Carboxylates are costly to strip of water, and a binder that covers them has to repay that cost. The site studied here, on an XRE family transcriptional regulator from Enterobacterales, is a largely helical surface where glutamates and aspartates lie among nonpolar side chains. The binder is a nanobody.

Target sequence: MLKSSEVKLAKIIADLAIFLEFTSEELLDPDAAVEAMEQVAAELQLLDDEERSNLANIFIDLSNEYEGDKSEYVRDLPESLGLI

Starting binder: QVQLQESGGGLVMTGGSLRLSCAVSGRTYRGFGMAWFRQAPGKEREFVSGMNRSGEETYSADSVKDRFTISRDKTKNTVYLQMNSLKPEDTAVYYCAARNSYAFNGIPEESGYKYWGQGTQVTVSS

Co-folded model of the target and the binder:
């Protein structure tokens, strides 16, 4: 059963990931941004299969709340975070 | 669509060096996890060397770890494989491969790499 808090936490992750990916390279070192996301992905590998699948589905649903490149990026998070 | 194009293959004498390049185009995100694989005639394709998406961690198969080095240019549009002290058994088609993943949990299986180049032939003669 998906909890409201899981959806809210997933949205926070998505919004931070978007910040790290889409902030200009003049303001944010792209290598540092990728390293931060690698740490996020490493922690998410501690989830079991059901937890990973549930989170992946939440990201797919959340992608519809964004536009253009950001929506596509969020839709790709299950793959890029290693949840599937 | 991501496209990978290898170059730098050719014929080289035993003990020689080559540097392979892999041009990455069409990418939509900040970098990819990158790897080099190779396939000798009649053999399975095997992992050679790889790097995580940030480039902070690199890994090489035991058979090449002292001789081959993976690297990437500052723009992240070109990945290199420096091959030193080449041996006849290094003769193979070398492939550049990419994966859209921040996760790194060891040497990913070949199936974890979604984007592949067409390969470049390296031939090491006596």
């Amino acid at each position: 059963m998906l909890k409201s808090s899981e959806v809210k936490l997933a949205k926070i992750i998505a919004d931070l990931a978007i910040f790290l990916e889409f902030t200009s390279e003049e303001l944010l070192d792209p290598d540092a941004a990728v390293e931060a996301m690698e740490q996020v992905a490493a922690e998410l590998q501690l989830l079991d299969d059901e937890e990973r699948s549930n989170l992946a589905n939440i990201f797919i649903d959340l992608s519809n709340e964004y536009e253009g490149d950001k929506s596509e990026y969020v839709r790709d998070l299950p793959e890029s975070l290693g949840l599937i | 669509q991501v496209q990978l194009q290898e170059s730098g293959g050719g014929l080289v004498m035993t003990g020689g060096s080559l540097r392979l390049s892999c041009a990455v185009s069409g990418r939509t995100y900040r970098g990819f996890g990158m790897a080099w694989f190779r396939q000798a005639p009649g053999k399975e394709r095997e992992f050679v060397s790889g790097m995580n998406r940030s480039g902070e961690e690199t890994y090489s198969a035991d058979s090449v770890k002292d001789r081959f080095t993976i690297s990437r240019d500052k723009t992240k549009n070109t990945v290199y494989l420096q091959m030193n002290s080449l041996k006849p058994e290094d003769t193979a088609v070398y492939y550049c491969a990419a994966r859209n993943s921040y996760a790194f949990n060891g040497i990913p299986e070949e199936s974890g790499y979604k984007y592949w180049g067409q390969g470049t032939q390296v031939t090491v003669s006596s």

Residues are numbered sequentially along each chain, not by an antibody scheme. All structures and binding effects here, however plausible, are computed and not measured. Each variant is compared with its parent, the best design up to that point.

## Variant 1: Y29E and Y102H

The binder's Tyr29, in CDR1, rests against target Glu21 and Tyr73 and hydrogen-bonds to Asp76. Tyr102, in CDR3, lies against target Val34, Met37, Glu38 and Ser80, hydrogen-bonds to Tyr73, and pairs backbones with Ser80. Our model suggests that these mutations greatly hinder recognition of the target. The variant cannot be placed reliably. An acid among acids and a smaller ring at 102 are both plausible causes.

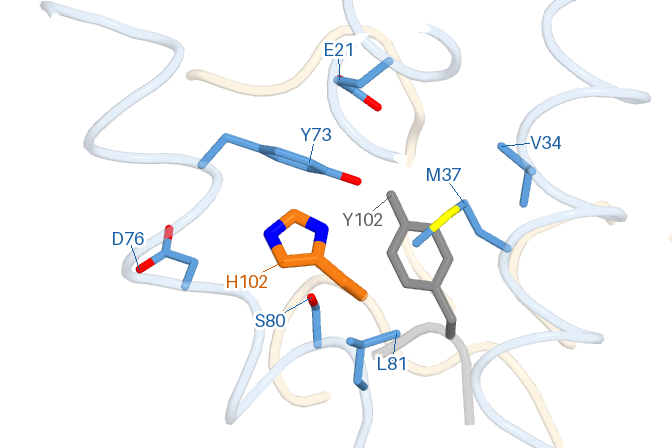
Y102H laid onto the parent's pose near target Val34, Met37, Tyr73 and Ser80, with the old side chain gray, the new one orange and target residues blue. Here and below, any dashes link polar atoms that lie close in one sampled model; the text follows the consensus of the predictions, so the two can differ.

## Variant 2: E56R and Y102W

The binder's Glu56, in CDR2, touches the like-charged target Glu35, while Tyr102 bonds to target Tyr73. In this variant, the predicted hold on the target is weaker. No dependable pose emerges. Arginine should suit Glu35, so the bulky indole is the likelier culprit, though neither mutation is tested alone.

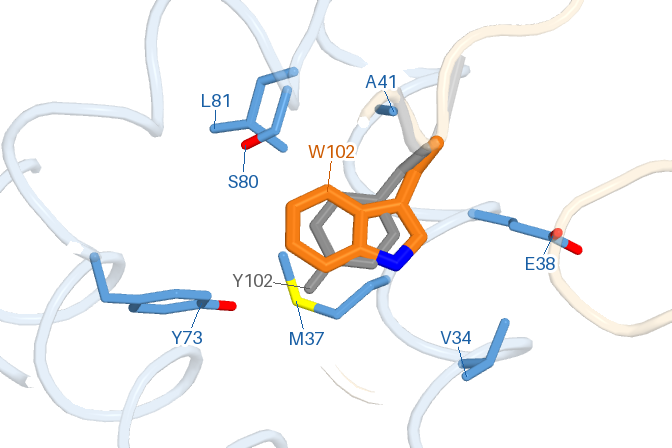
Y102W with target Val34, Met37, Glu38 and Tyr73.

## Variant 3: N100R

Asn100, in the binder's CDR3, only grazes target Asp76, Glu79 and Ser80. Once N100R is introduced, the nanobody is predicted to become a weaker binder. Its placement is uncertain, so contacts offer no explanation. Arginine may be too large here despite the nearby acids.

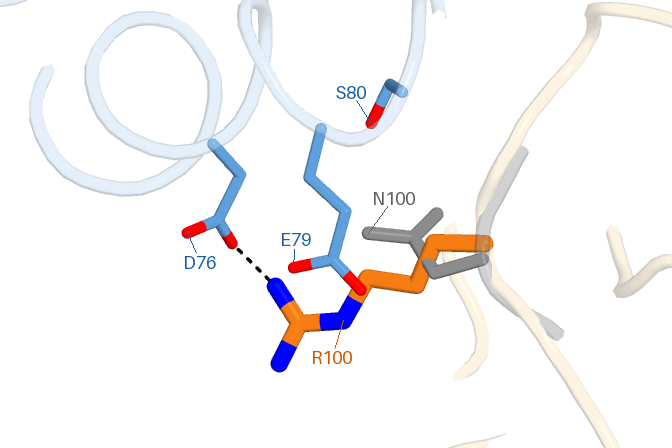
N100R with target Asp76, Glu79 and Ser80.

## Variant 4: N52D and N100G

The binder's Asn52, in CDR2, touches and hydrogen-bonds to target Glu38, while Asn100 makes only glancing contact. Carrying both mutations, the binder is expected to bind about as well as the parent, which is retained. Asp52 has no lasting contact, and Gly100 brushes Glu79 and Ser80. The backbones of binder Arg53 and Ser54 also let go of Glu38, perhaps through charge repulsion. The contacts do not explain why these losses cost so little.

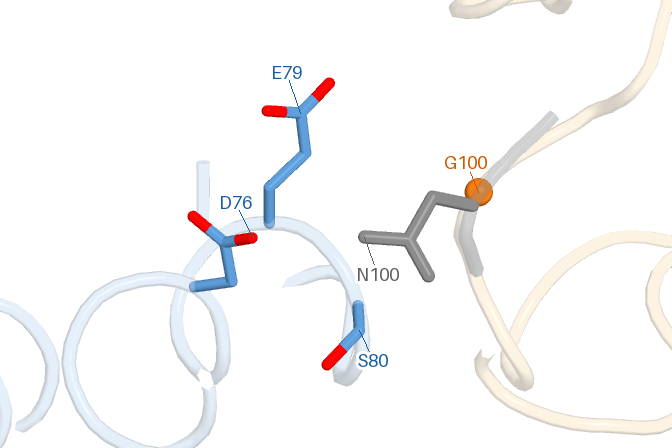
N100G with target Asp76, Glu79 and Ser80.

## Variant 5: T28R

Thr28, in the binder's CDR1, has no persistent contact with the target. Our model suggests that T28R enhances recognition. Arg28 forms a salt bridge with target Glu72, probably because the long cationic side chain reaches an acid that threonine cannot. This variant becomes the parent.

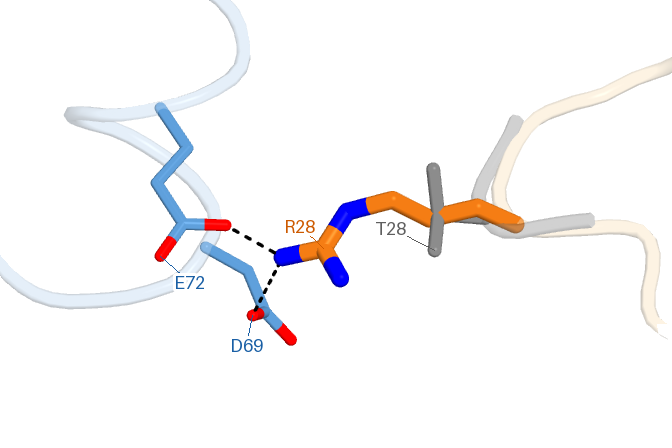
T28R with target Asp69 and Glu72.

## Variant 6: A103L

The binder's Ala103, in CDR3, skims target Ala41, Gln45, Ser80, Leu81 and Gly82. In the A103L variant, the computed hold is essentially unchanged. Leucine settles against Ala41 and Gln45, and binder Arg28 gains a salt bridge to Asp76. However, binder Ser101 loses its bond to the Ser80 backbone, and Ser54 leaves Glu35. Gains and losses may cancel, and the parent stays.

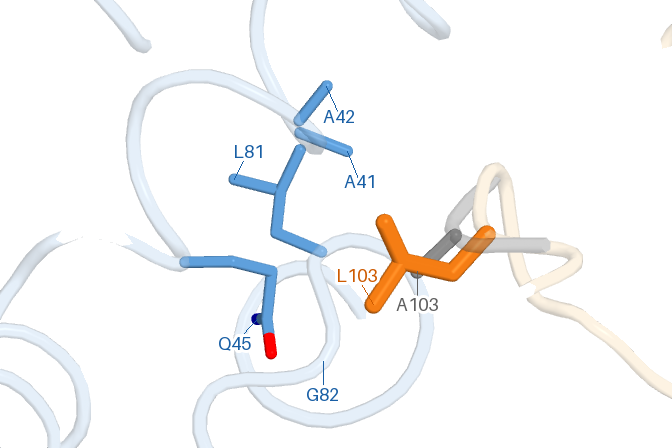
A103L with target Ala41, Gln45 and Leu81.

## Variant 7: Y29K and N52T

The binder's Tyr29 touches target Glu21 and Tyr73 and bonds to Asp76, while Asn52 bonds to Glu38. Once both mutations are introduced, the nanobody becomes a weaker binder in the model. Lys29 trades the ring's contacts for a hydrogen bond to the target's Phe22 backbone, and Thr52 scarcely reaches Glu38. Binder Arg30 also loses its backbone bond to Glu21. Since variant 4 tolerates losing the Asn52 bond, the missing ring is the likelier cause.

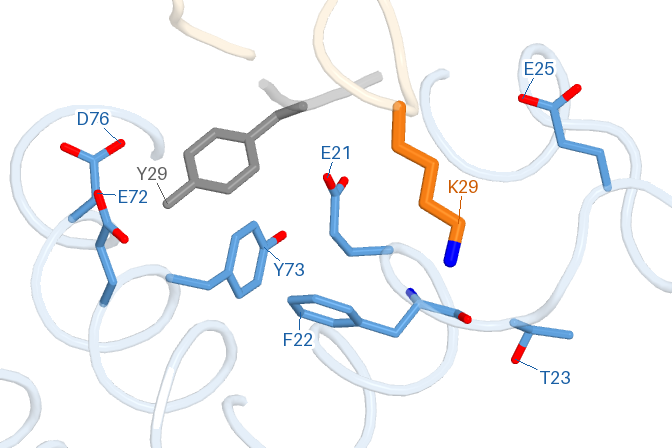
Y29K with target Glu21, Phe22, Tyr73 and Asp76.

## Variant 8: R53G and P108T

Arg53, in the binder's CDR2, leans on target Val34 and bonds to Glu38 through its backbone. Pro108, in CDR3, makes no regular contact. Carrying these mutations, the binder is predicted to bind far better than the parent, and both are carried forward.

Gly53 keeps the backbone bond, and Thr108 stays off the target. The gains lie elsewhere in the binder: Arg28 bridges to target Asp76, Phe32 meets Ser80, and Asn100 hydrogen-bonds to Glu79. Removing a bulky side chain or a rigid proline may let the loops seat better, but the two effects cannot be separated.

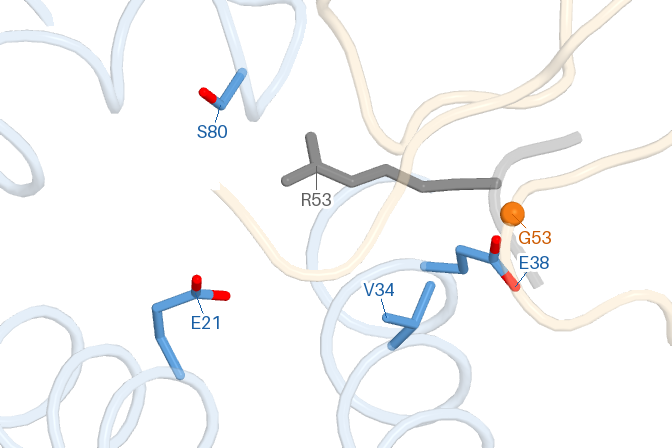
R53G with target Glu21, Val34, Glu38 and Ser80.

## Variant 9: R30E and E56N

Arg30, in the binder's CDR1, hydrogen-bonds to the backbone of target Leu20, Glu21 and Thr23. It also lies against Glu21 and Pro30 and bonds to Glu21 through its own backbone. Glu56 adjoins target Glu35. Our model suggests that this pair severely hinders recognition.

Glu30 only brushes Val34, Asn56 hardly meets Glu35, and binder Tyr29 loses its packing against Glu21 and Asp76. Glutamate cannot donate hydrogen bonds to backbone carbonyls as arginine does, which probably outweighs any relief from removing the charge at 56.

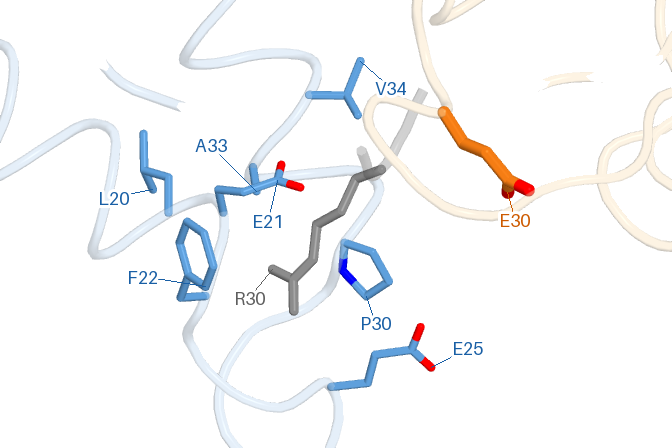
R30E with target Leu20, Glu21, Pro30 and Val34.

## Variant 10: R30H and S101F

The binder's Arg30 engages the target backbone at Leu20, Glu21 and Thr23. Ser101, in CDR3, touches target Ser80 and bonds to its backbone. In this variant, the modelled hold is much weaker. His30 keeps its own backbone bond to Glu21 and touches Glu21, Pro30 and Val34, while Phe101 rests on Ser80. Both positions lose their bonds to the target backbone, and binder Arg28 loses Asp76. Ring packing seems a poor substitute for those bonds.

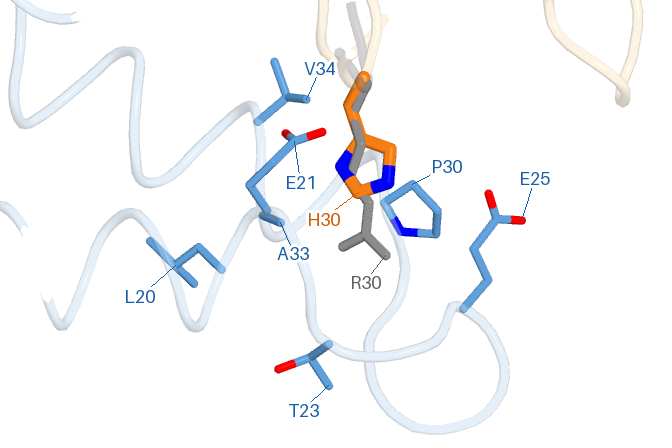
R30H with target Leu20, Glu21, Thr23, Pro30 and Val34.

## Variant 11: E56K and N100S

The binder's Glu56 still faces target Glu35, and Asn100 touches and hydrogen-bonds to Glu79. Once E56K and N100S are introduced, the nanobody is predicted to become a tighter binder, making it the new parent. Lys56 forms a salt bridge with Glu35, Ser100 preserves the Glu79 bond, and Lys114 in CDR3 regains a salt bridge to Glu79. Turning repulsion into attraction at 56 is an appealing explanation, although the smaller residue at 100 may contribute.

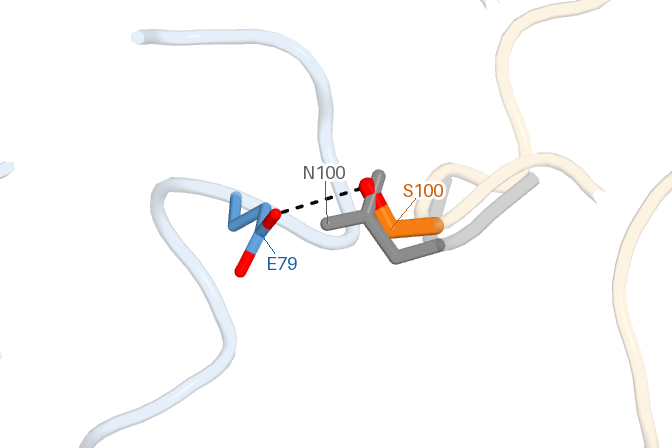
N100S with target Glu79.

## Variant 12: S101T

The binder's Ser101 now hydrogen-bonds to the backbone of target Ser80 and Gly82. Carrying S101T, the binder is computed to bind much like the parent, which stays. Threonine keeps these bonds and adds contact with Ser80, while binder Tyr102 picks up Val34. The hydroxyl appears to matter more than the added methyl.

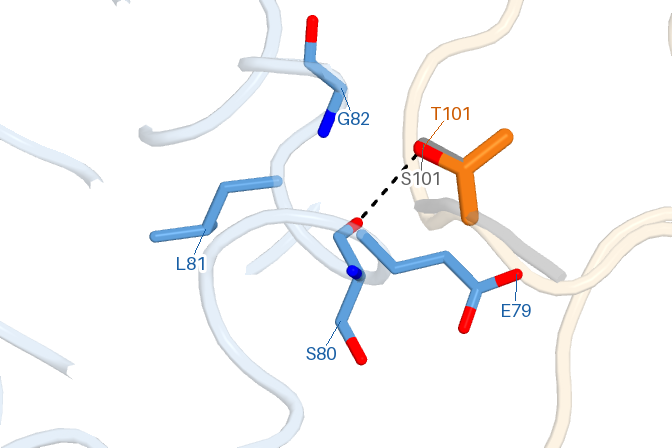
S101T with target Glu79, Ser80, Leu81 and Gly82.

## Variant 13: Y102R

The binder's Tyr102 sits against target Met37, Glu38, Ser80 and Leu81, bonds to Tyr73, and pairs backbones with Ser80. Our model suggests that Y102R greatly hinders recognition. Arginine keeps the backbone pairing and touches Val34, Met37 and Glu38, but loses Tyr73 and Leu81 and forms no salt bridge. Binder Ser101 also loses its bond to Ser80. This partly nonpolar spot seems to suit tyrosine's shape and hydroxyl better than a flexible cation.

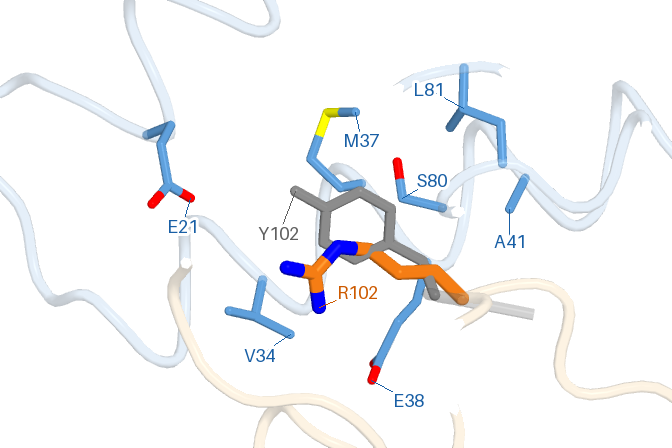
Y102R with target Val34, Met37, Glu38, Ser80 and Leu81.

## Variant 14: S101H

The binder's Ser101 bonds to the target backbone at Ser80 and Gly82. In the S101H variant, the predicted hold is weaker. Histidine lies against Ser80 but makes neither bond. Taken with the threonine and phenylalanine variants, this suggests that a short, hydroxyl-bearing side chain fits here better than a ring.

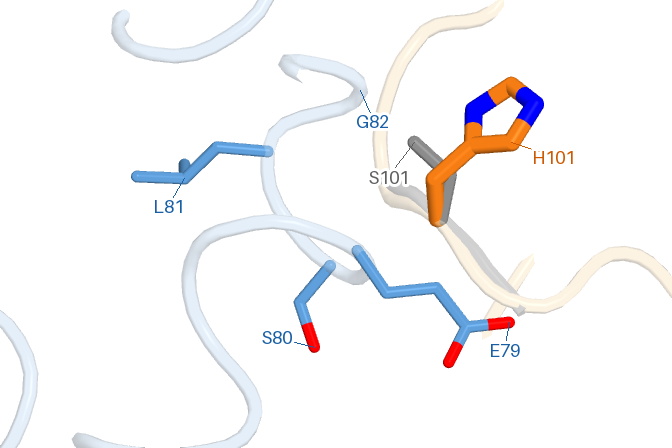
S101H with target Glu79, Ser80, Leu81 and Gly82.

## Variant 15: R30M and Y102F

The binder's Arg30 bonds to the target backbone around Glu21, and Tyr102 bonds to target Tyr73. Once both mutations are introduced, the nanobody is expected to become a far weaker binder. Met30 finds no stable contact. Phe102 keeps much of the packing and the Ser80 backbone pairing, but has no hydroxyl for Tyr73. Binder Arg28 also loses Glu72, and Tyr29 loses Asp76. This loosening of CDR1 points toward R30M, though the missing hydroxyl may share the blame.

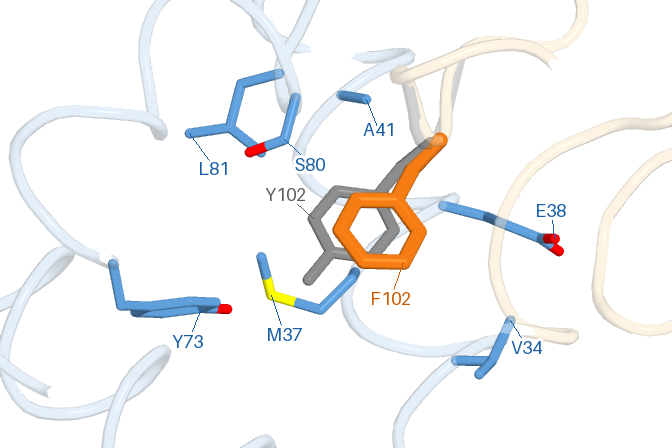
Y102F with target Val34, Met37, Glu38, Tyr73 and Ser80.

## Variant 16: Y29S and R30I

The binder's Tyr29 lies against target Glu21, Tyr73 and Asp76, bonding to the last, while Arg30 holds the backbone around Glu21. Carrying these mutations, the binder is predicted to bind far worse than the parent. Neither new residue stays in touch with the target, and binder Arg28 loses its salt bridges. Added CDR3 contacts with target Val34, Gln45 and Ser80 do not compensate. CDR1 probably depends on the ring, the guanidinium or both to stay seated.

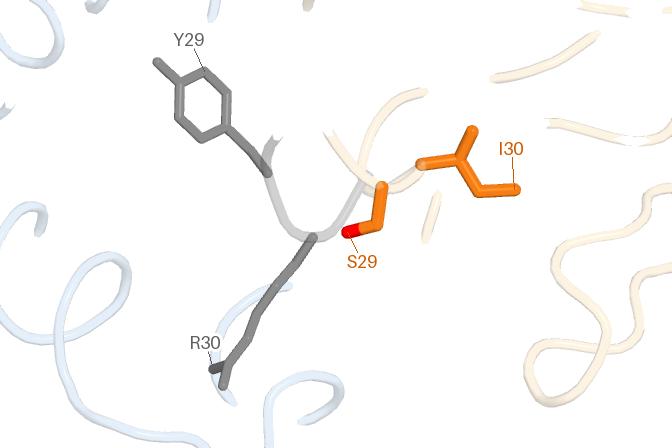
Y29S and R30I, with the parent laid onto the variant's pose and no target residue close enough to be drawn.

## What the target wants

The best design is variant 11, which carries T28R, R53G, E56K, N100S and P108T. It is predicted to bind far better than the starting nanobody, with a confidently modelled interface.

Final binder: QVQLQESGGGLVMTGGSLRLSCAVSGRRYRGFGMAWFRQAPGKEREFVSGMNGSGKETYSADSVKDRFTISRDKTKNTVYLQMNSLKPEDTAVYYCAARSSYAFNGITEESGYKYWGQGTQVTVSS

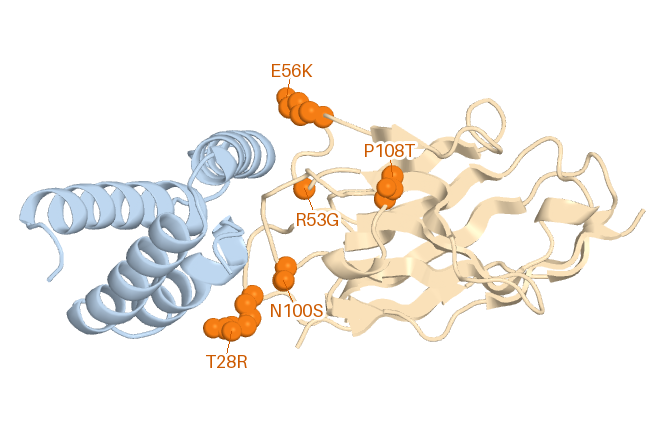
The final complex, with the target pale blue, the binder pale orange and side chains that differ from the start as orange spheres.

In CDR1, the predictions favor Arg28 for target Glu72 and Asp76, Tyr29 for Glu21, Tyr73 and Asp76, and Arg30 for the backbone around Glu21. Every variant that replaces Tyr29 or Arg30 fares worse, though always alongside another mutation.

In CDR2, they favor hydrogen-bond donors from positions 52 to 54 facing target Glu38, and lysine at 56 opposite Glu35. Gly53 bonds through its backbone alone, and its benefit cannot be separated from that of Thr108.

In CDR3, they favor a small residue such as serine at 100 beside target Glu79, and serine or threonine at 101 for the Ser80 and Gly82 backbone. Tyrosine is preferred at 102, where it combines nonpolar packing with a bond to Tyr73. Extra bulk at 103 brings no clear gain.

The predictions argue against acids at 29 or 30, rings at 101, and arginine at 100 or 102. Positive charge appears to help on this acidic surface where it reaches a carboxylate without displacing a ring or hydrogen bond that already fits.